The target was the putative beta-lactamase-inhibitor-like PepSY-like domain-containing protein of Bergeyella zoohelcum.

Target sequence: MKKILITAMTLFVGVIFGQEGPIGFNQLPKNAQSFVNKYFGKGVVSTVIRDKEVSKIDYKVIMKDGTKITFDGRGNWDDVETKGYSVPAALIPVSIRNYVAQNYKGIQIVGIDKESYKYKIELSNRMDLEFNKQGKFIKIGD

Starting antibody Fv, with VH and VL each numbered sequentially: VH: QVQLVQSGAEVKKPGASVKVSCKAFGYTFTKYNIHWVRQAPGQGLEWVGWIFPGSGFTRYAQKFQGRVTMTRDTSISTAYMELSRLRSDDTAVYYCARMDVKLGRALDSWGQGTMVTVSS VL: DIQMTQSPSSVSASVGDRVTIACQASQYIDNDLNWYQQRPGKAPQLLIYAASRLQSGVPSRFSGSGSGTDFTLTINSLQPEDFATYYCQQDGTKRWTFGGGTKLEIK

Modelled complex:
Amino acid sequence: MKKILITAMTLFVGVIFGQEGPIGFNQLPKNAQSFVNKYFGKGVVSTVIRDKEVSKIDYKVIMKDGTKITFDGRGNWDDVETKGYSVPAALIPVSIRNYVAQNYKGIQIVGIDKESYKYKIELSNRMDLEFNKQGKFIKIGD
Amino acid sequence: QVQLVQSGAEVKKPGASVKVSCKAFGYTFTKYNIHWVRQAPGQGLEWVGWIFPGSGFTRYAQKFQGRVTMTRDTSISTAYMELSRLRSDDTAVYYCARMDVKLGRALDSWGQGTMVTVSS
Amino acid sequence: DIQMTQSPSSVSASVGDRVTIACQASQYIDNDLNWYQQRPGKAPQLLIYAASRLQSGVPSRFSGSGSGTDFTLTINSLQPEDFATYYCQQDGTKRWTFGGGTKLEIK
Repeated sequence: MKKILITAMTLFVGVIFGQEGPIGFNQLPKNAQSFVNKYFGKGVVSTVIRDKEVSKIDYKVIMKDGTKITFDGRGNWDDVETKGYSVPAALIPVSIRNYVAQNYKGIQIVGIDKESYKYKIELSNRMDLEFNKQGKFIKIGD
Repeated sequence: QVQLVQSGAEVKKPGASVKVSCKAFGYTFTKYNIHWVRQAPGQGLEWVGWIFPGSGFTRYAQKFQGRVTMTRDTSISTAYMELSRLRSDDTAVYYCARMDVKLGRALDSWGQGTMVTVSS
Repeated sequence: DIQMTQSPSSVSASVGDRVTIACQASQYIDNDLNWYQQRPGKAPQLLIYAASRLQSGVPSRFSGSGSGTDFTLTINSLQPEDFATYYCQQDGTKRWTFGGGTKLEIK
């Protein structure tokens, strides 16, 4: 079964090859635990999911407010999606924050995805922007 | 008070185009997406697409890709939707609506609607 | 695109009744679900956003619940002005979709 019932504070370890399942917060890599506490510590964690695939492990933290954070198998964050507020400024490269502030005044950044070659930024108006790893604007996504 | 005022009813023949306008009042036009939603007589609501007036960027429902064009004129706070190669099943009331970016993505203010009738 | 299935397609009820309307998404959309009321001959009006949050000016007899794929609009103590068609709408993906609507008739 690929999906397991998600409940808050569930200490369930369902290790099924190629499937996702809930785990306890303390089963996250320690750097991922520290990241959540540092940037989202005012929020309540709803569930933590470990997704095991043949070539990789990912972790997803879902906050009670619907905010989602994804970590790679080493505990490095690679995706943050917020609900109803801006992604913490410290998580956004300065050049990207400046570009959005200048070109999209009054519009919040509500998503950041760190890919190998680019940043994908979601704005609160549902636009996606792409930037290179040096923070230079590439294009509007989609 | 936020208000969206649309152009008047249109009667068109199959194969023609129609351009509906939506003038915005009471808020900063360039900061909120304008969505277009249509409703055929006796039917439900169907999303057509949206425009972000600040940049002119658009996103269309797949069904309308290639037939719809959404534009705006920021100097008069007006959004437009043009639908080409009209068919009888394009007969509908066409609404514009503003997307609220603060607490969600819901359509919090709607225009009065523009009836477009396509008949031979 | 995500399909949004509303049920029932119509319902008849009396003033003072409690009415529930269901909306189901074909895939997970978290709480990205809005409810609209449309009175005959009028534009739709927002009732509920983010699945459960009441829009300003909407009477407290309206409530929304659910997350993921299954959502419910509830009207407690139905009033004569609640005669309308109700639509759910998902905003959780790039291309939005509406449910088919539920017509509420008041006896």

All structures and binding effects described here were computed, and would need experiments to confirm them.

The first mutant combined VH F57M, VH V101L and VL D30L, and its predicted binding was weaker than that of the starting design. VH M57 still lay against target M127 and I140, and VH L101 reached beyond target S124 to I107 and N125. VL L30 gave up the aspartate's salt bridge with target K68 and rested against D65 instead. The binder also shifted on the target, and no single edit could be blamed. The starting design was retained.

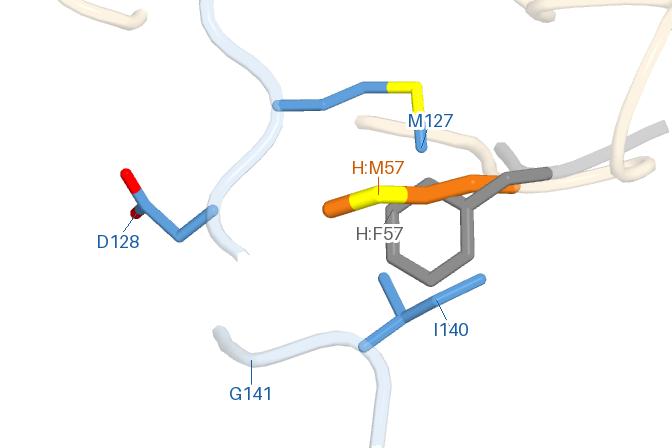
VH F57M beside target M127, D128, I140 and G141, with the old side chain in gray, the new one in orange and target residues in blue. These views use one predicted model apiece and draw its polar contacts as dashes; a bond that most other predictions lack is treated as absent in the text.

VL Y28L, D32L and T93H together left the modelled interaction about as strong as before. VL position 28 had no lasting contact with either side chain, and VL H93 kept the backbone hydrogen bond to target R126. VL L32 lost the salt bridge with target K83, but VH R105 was also no longer close to that lysine, so reduced repulsion may have offset the loss. The edits were not kept.

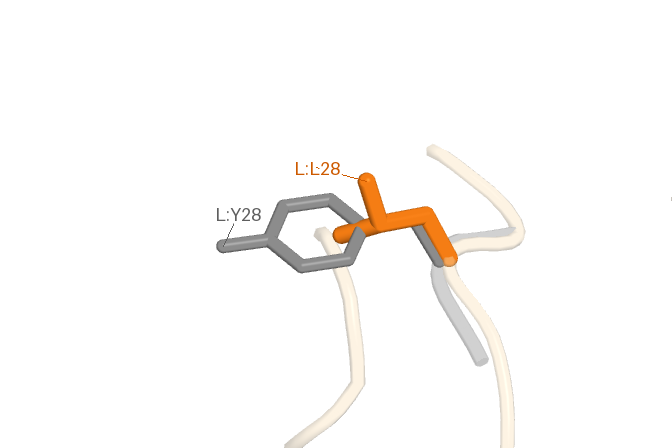
VL Y28L, with the old binder overlaid on the new pose and no target residue near enough to draw.

VH K31L, made alone, was predicted to strengthen binding. Lysine and leucine both only grazed target K105 and I107, so the contacts did not explain the gain. One plausible reason was the removal of a positive charge near target K105, since like charges repel without touching. This mutant became the best design so far.

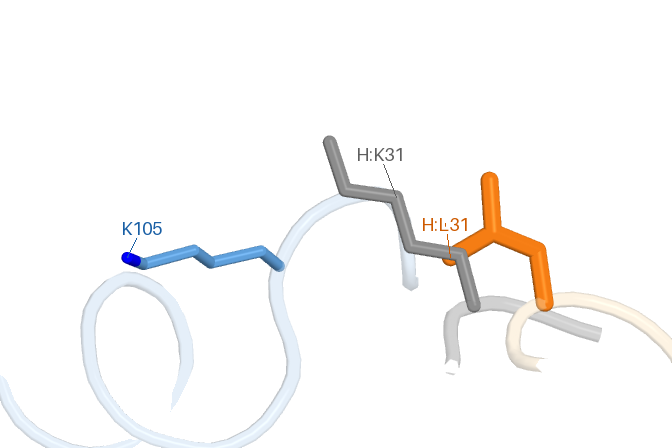
VH K31L next to target K105.

Adding VL Q27M made no appreciable difference to predicted binding. The glutamine in CDR-L1 had no stable contact, and the methionine merely brushed target A8, probably burying too little surface to matter. Glutamine was retained.

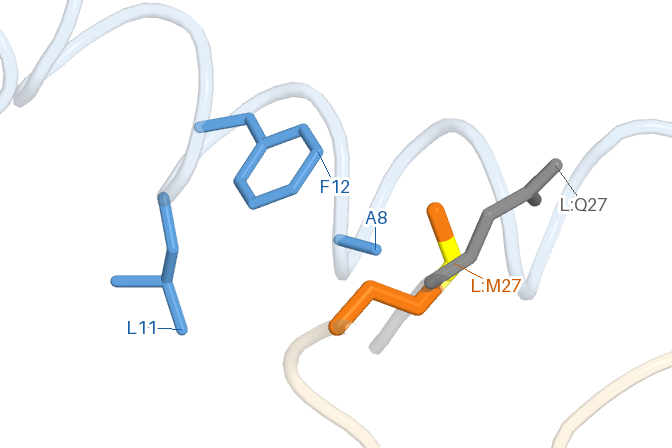
VL Q27M with target A8, L11 and F12.

With VH F57E, the modelled interaction became much weaker. The phenylalanine in CDR-H2 had rested on target M127 and I140, and glutamate occupied the same site, while VL K94 lost its packing against target D142. Placing a carboxylate against nonpolar side chains strips it of water without supplying a partner, which, along with the loss of the ring, probably explained the decline. The edit was discarded.

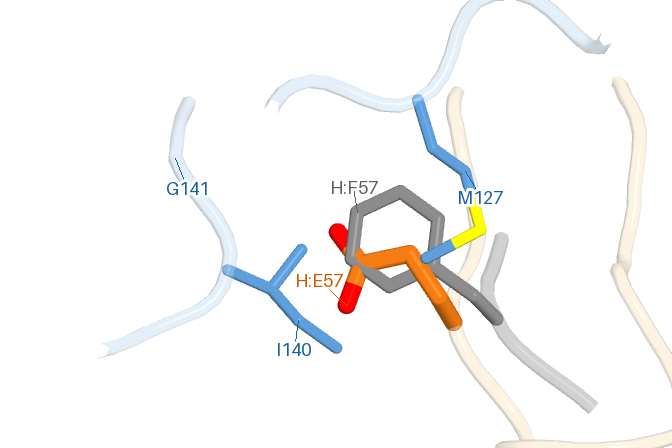
VH F57E with target M127, I140 and G141.

The mutant carrying VH R105I and VL D32L had about the same predicted binding as the best design so far. In CDR-H3, isoleucine kept contact with target R126 while removing a positive charge close to both K83 and R126. On the other hand, VL L32 gave up the salt bridge to K83, and VH W50 lost its contact with R126. A backbone hydrogen bond to R126 passed from VL T93 to VL D91. Gains and losses may have cancelled, and neither edit was carried forward.

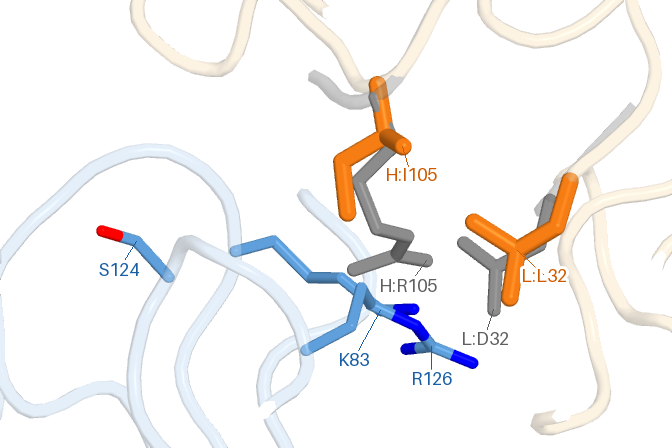
VH R105I and VL D32L with target K83, S124 and R126.

VL D32K was predicted to weaken binding and was dropped. It replaced the salt bridge to target K83 with a pairing of like charges. The bridge from VL D30 to target K68 and the contact of VH W50 with target R126 also disappeared. Because leucine at VL 32 had been tolerated in combinations, the added positive charge seemed more harmful than simply losing the aspartate.

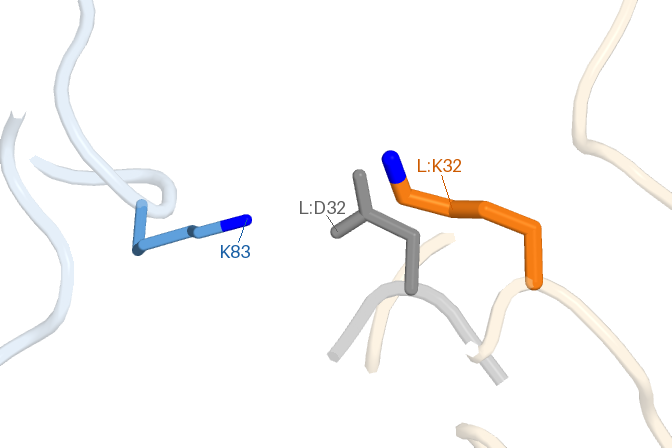
VL D32K beside target K83.

Predicted binding was also weaker for the combination of VH F57E, VL D30L and VL G92S. VH E57 touched target M127 but no longer I140. VL L30 exchanged salt bridges with target K68 and K83 for contacts with I62 and G66, and VL S92 lost the glycine's backbone hydrogen bond to R126. VL K94 replaced VH R59 in bonding to the R126 backbone. VH F57E had been harmful alone and probably contributed, although the decline was smaller here. None of these edits was kept.

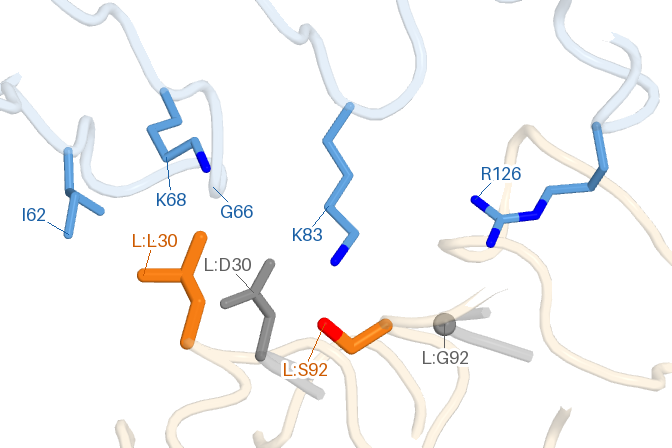
VL D30L and G92S among target I62, G66, K68, K83 and R126.

A mutant with VH M99E, VH R105Y and VL G92Y showed essentially no change in predicted binding. VH Y105 lay against target R126 without the arginine's repulsion, and VL Y92 reached target K3 but lost the glycine's backbone bond to R126. VH M99 had fitted against target N125, whereas glutamate only skimmed S124, N125 and R126. VH R59 also lost its hydrogen bond to R126. Opposing effects could have masked one another, and the best design so far stayed as it was.

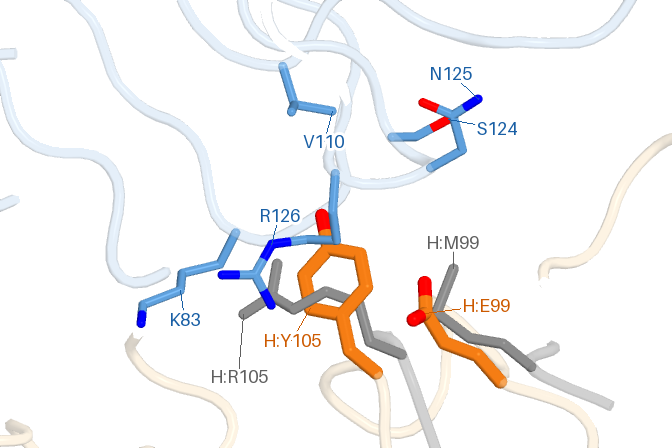
VH R105Y and M99E with target K83, V110, S124, N125 and R126.

Pairing VH R59V with VL K94H made the modelled interaction much weaker. The short valine made no steady contact where arginine had hydrogen-bonded to the backbone of target R126. VL H94 touched R126 and kept a hydrogen bond to the backbone of target D142, but lost the salt bridge with D128, as expected of a shorter, mostly neutral side chain. The binder shifted as well. Either lost interaction might have helped to position it, and both edits were rejected.

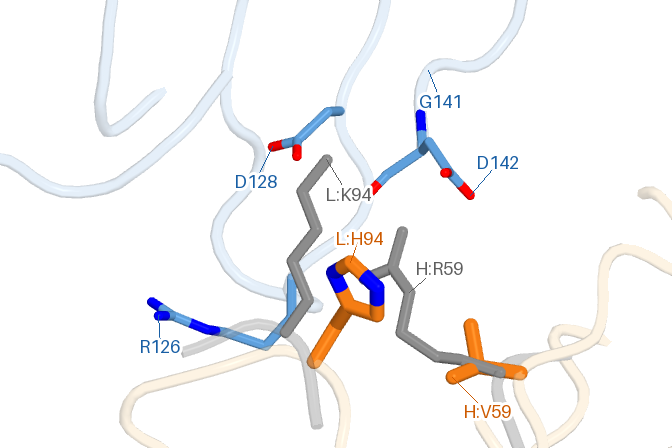
VL K94H and VH R59V with target R126, D128, G141 and D142.

VH W50I, VH R105Y and VL Q27F were together predicted to weaken binding greatly. The broad ring of VH W50 had covered target R126 and M127, whereas isoleucine scarcely reached R126, and VH M99 lost contact with target N125. VH Y105 stayed against R126, and VL F27 met target L5. The missing tryptophan was the likeliest cause, although that edit was not tested alone. The mutant was set aside.

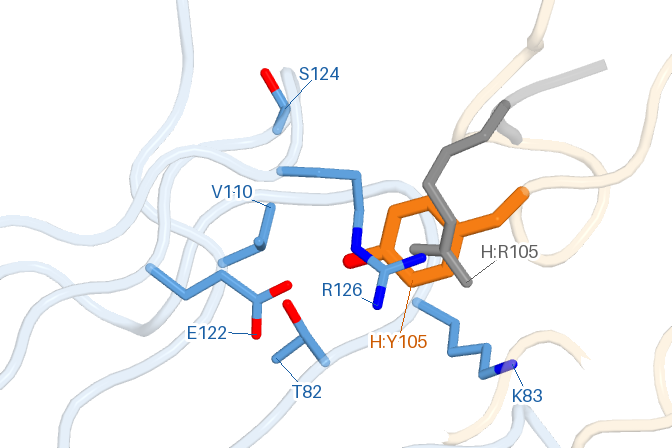
VH R105Y with target T82, K83, V110, E122, S124 and R126.

VH K105, introduced by the single edit R105K, left predicted binding about level. The lysine formed a salt bridge with target E122, and VL D91 gained a backbone hydrogen bond to target R126. However, a positive charge still sat against R126, which may have limited any benefit. The edit was not adopted.

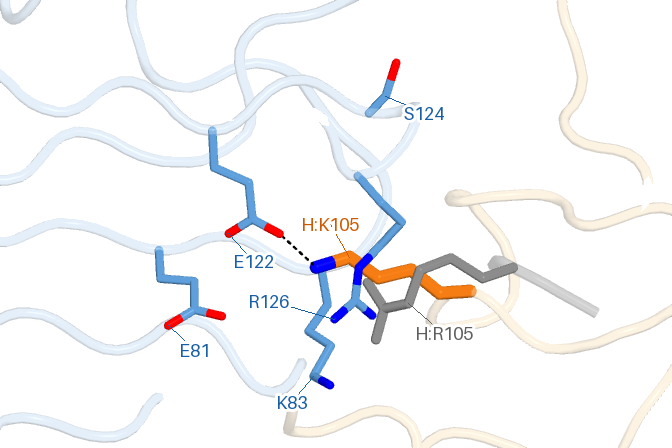
VH R105K with target E81, K83, E122, S124 and R126.

When VH L31I was combined with VH F57M, the modelled interaction got weaker. VH I31 made firmer contact with target K105 than leucine had, and VH M57 kept the phenylalanine's partners, target M127 and I140, so the contacts offered no clear cause. Every mutant that replaced VH F57 had fared worse, suggesting that this patch preferred a flat, rigid ring to a flexible chain. The two edits were not separated, however, and the mutant was dropped.

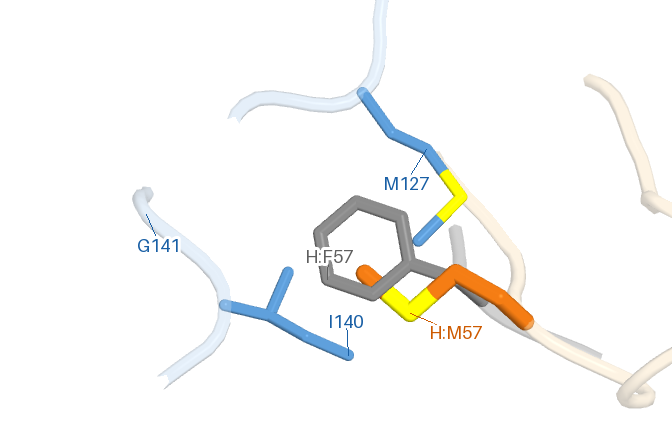
VH F57M with target M127, I140 and G141.

VH R105Y on its own gave stronger predicted binding. Tyrosine preserved the contact with target R126 and removed the like charge near K83 and R126. A backbone hydrogen bond to R126 moved from VL T93 to VL D91, as it had in some neutral mutants. The gain probably reflected reduced repulsion, perhaps helped by the attraction between an aromatic ring and an arginine. It also suggested that accompanying edits had hidden this benefit earlier. The edit joined VH K31L in the best design so far.

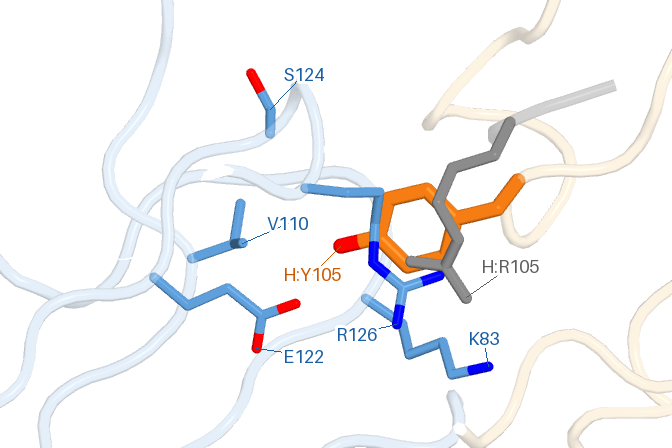
VH R105Y with target K83, V110, E122, S124 and R126.

VH R59E with VL D32E was predicted to weaken binding. VH E59 lost the hydrogen bond to the backbone of target R126 and found no other partner. VL D32 had bridged both target K68 and K83 in the best design so far, but the longer glutamate engaged only K83, and VL D30 lost a salt bridge with target K60. The placement of a negative charge thus appeared to matter, though either edit could have caused the decline. Neither was kept.

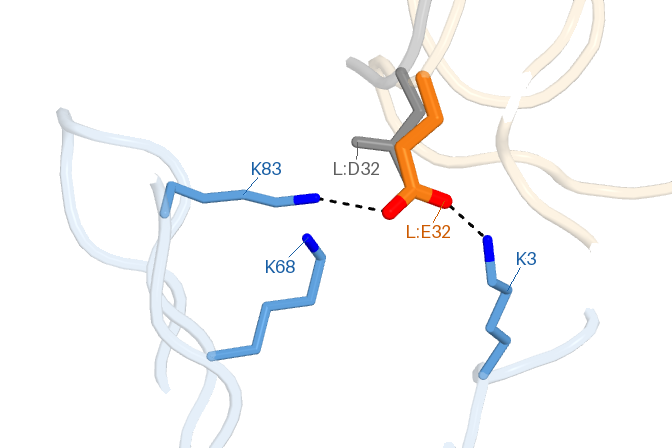
VL D32E with target K3, K68 and K83.

The modelled interaction grew stronger with VH F52Y, VL G92Y and VL W96Y. VH Y52 added target Y104 and M127 to the phenylalanine's contacts with I107 and N125, and VL Y92 reached target K3. VL Y96 hydrogen-bonded to target R126, which the tryptophan had only grazed, and VL K94 also settled against R126. These gains apparently outweighed the loss of the VH R59 hydrogen bond and of VL D30 contacts with target K60 and K68. All three edits were carried forward, with their separate contributions unresolved.

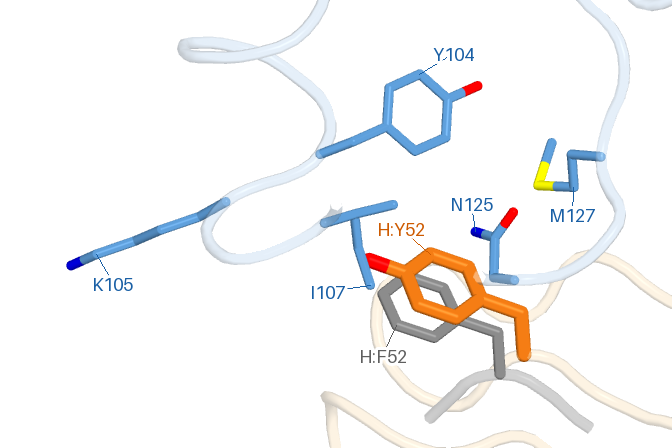
VH F52Y with target Y104, K105, I107, N125 and M127.

VH L31I together with VL D91S was predicted to strengthen binding further. The edited residues' own contacts did not explain this, since VH I31 lay against target G106 as leucine had, and VL S91 kept the backbone hydrogen bond to R126. Elsewhere, VH V101 gained contact with target G84, and target K83 gained a salt bridge from VL D30 and a hydrogen bond from VL N31. Small adjustments of the loops may have been responsible. Both edits were kept.

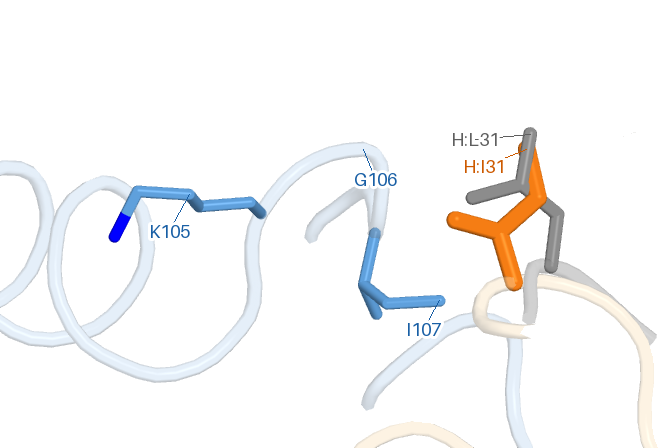
VH L31I with target K105, G106 and I107.

This last mutant was the best design overall. It differed from the start by VH K31I, F52Y and R105Y and by VL D91S, G92Y and W96Y. Its predicted binding was much stronger than that of the starting design, and its interface was modelled with confidence.

Final sequence: VH: QVQLVQSGAEVKKPGASVKVSCKAFGYTFTIYNIHWVRQAPGQGLEWVGWIYPGSGFTRYAQKFQGRVTMTRDTSISTAYMELSRLRSDDTAVYYCARMDVKLGYALDSWGQGTMVTVSS VL: DIQMTQSPSSVSASVGDRVTIACQASQYIDNDLNWYQQRPGKAPQLLIYAASRLQSGVPSRFSGSGSGTDFTLTINSLQPEDFATYYCQQSYTKRYTFGGGTKLEIK

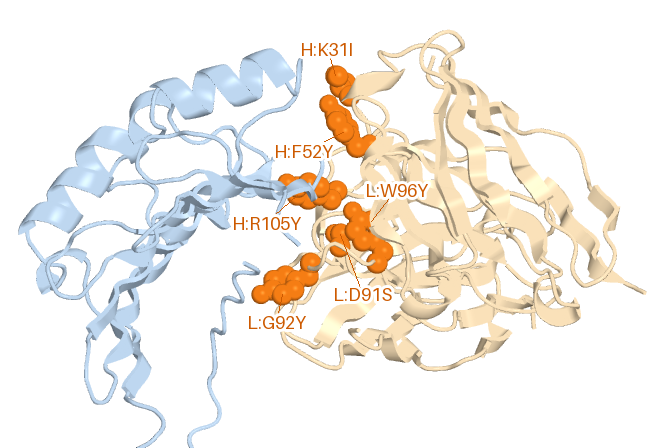
The whole final complex, with the target in pale blue, the binder in pale orange and side chains that differ from the start as orange spheres.

Overall, the predictions favored a binder that surrounded target R126 with aromatic side chains and hydrogen bonds. VH W50 and Y105 lay against it, VL Y96 and the backbone of VL S91 and Y92 bonded to it, and VH N33, M99 and V101 held the adjoining S124 and N125. The target surface formed by Y104, I107, M127 and I140 suited aromatic rings at VH 52 and 57, while VH 31 did better with an aliphatic residue than with lysine. Charge was best matched locally, with aspartates at VL 30 and 32 facing target K68 and K83, and lysine at VL 94 facing target D128.

Single edits argued against positive charge at VH 31, VH 105 and VL 32, and strongly against glutamate at VH 57. With less certainty, because the edits came in groups, the predictions also disfavored shrinking VH W50, putting methionine at VH 57, and replacing VL D30, VL K94 or VH R59, although that arginine's hydrogen bond was absent from the final model.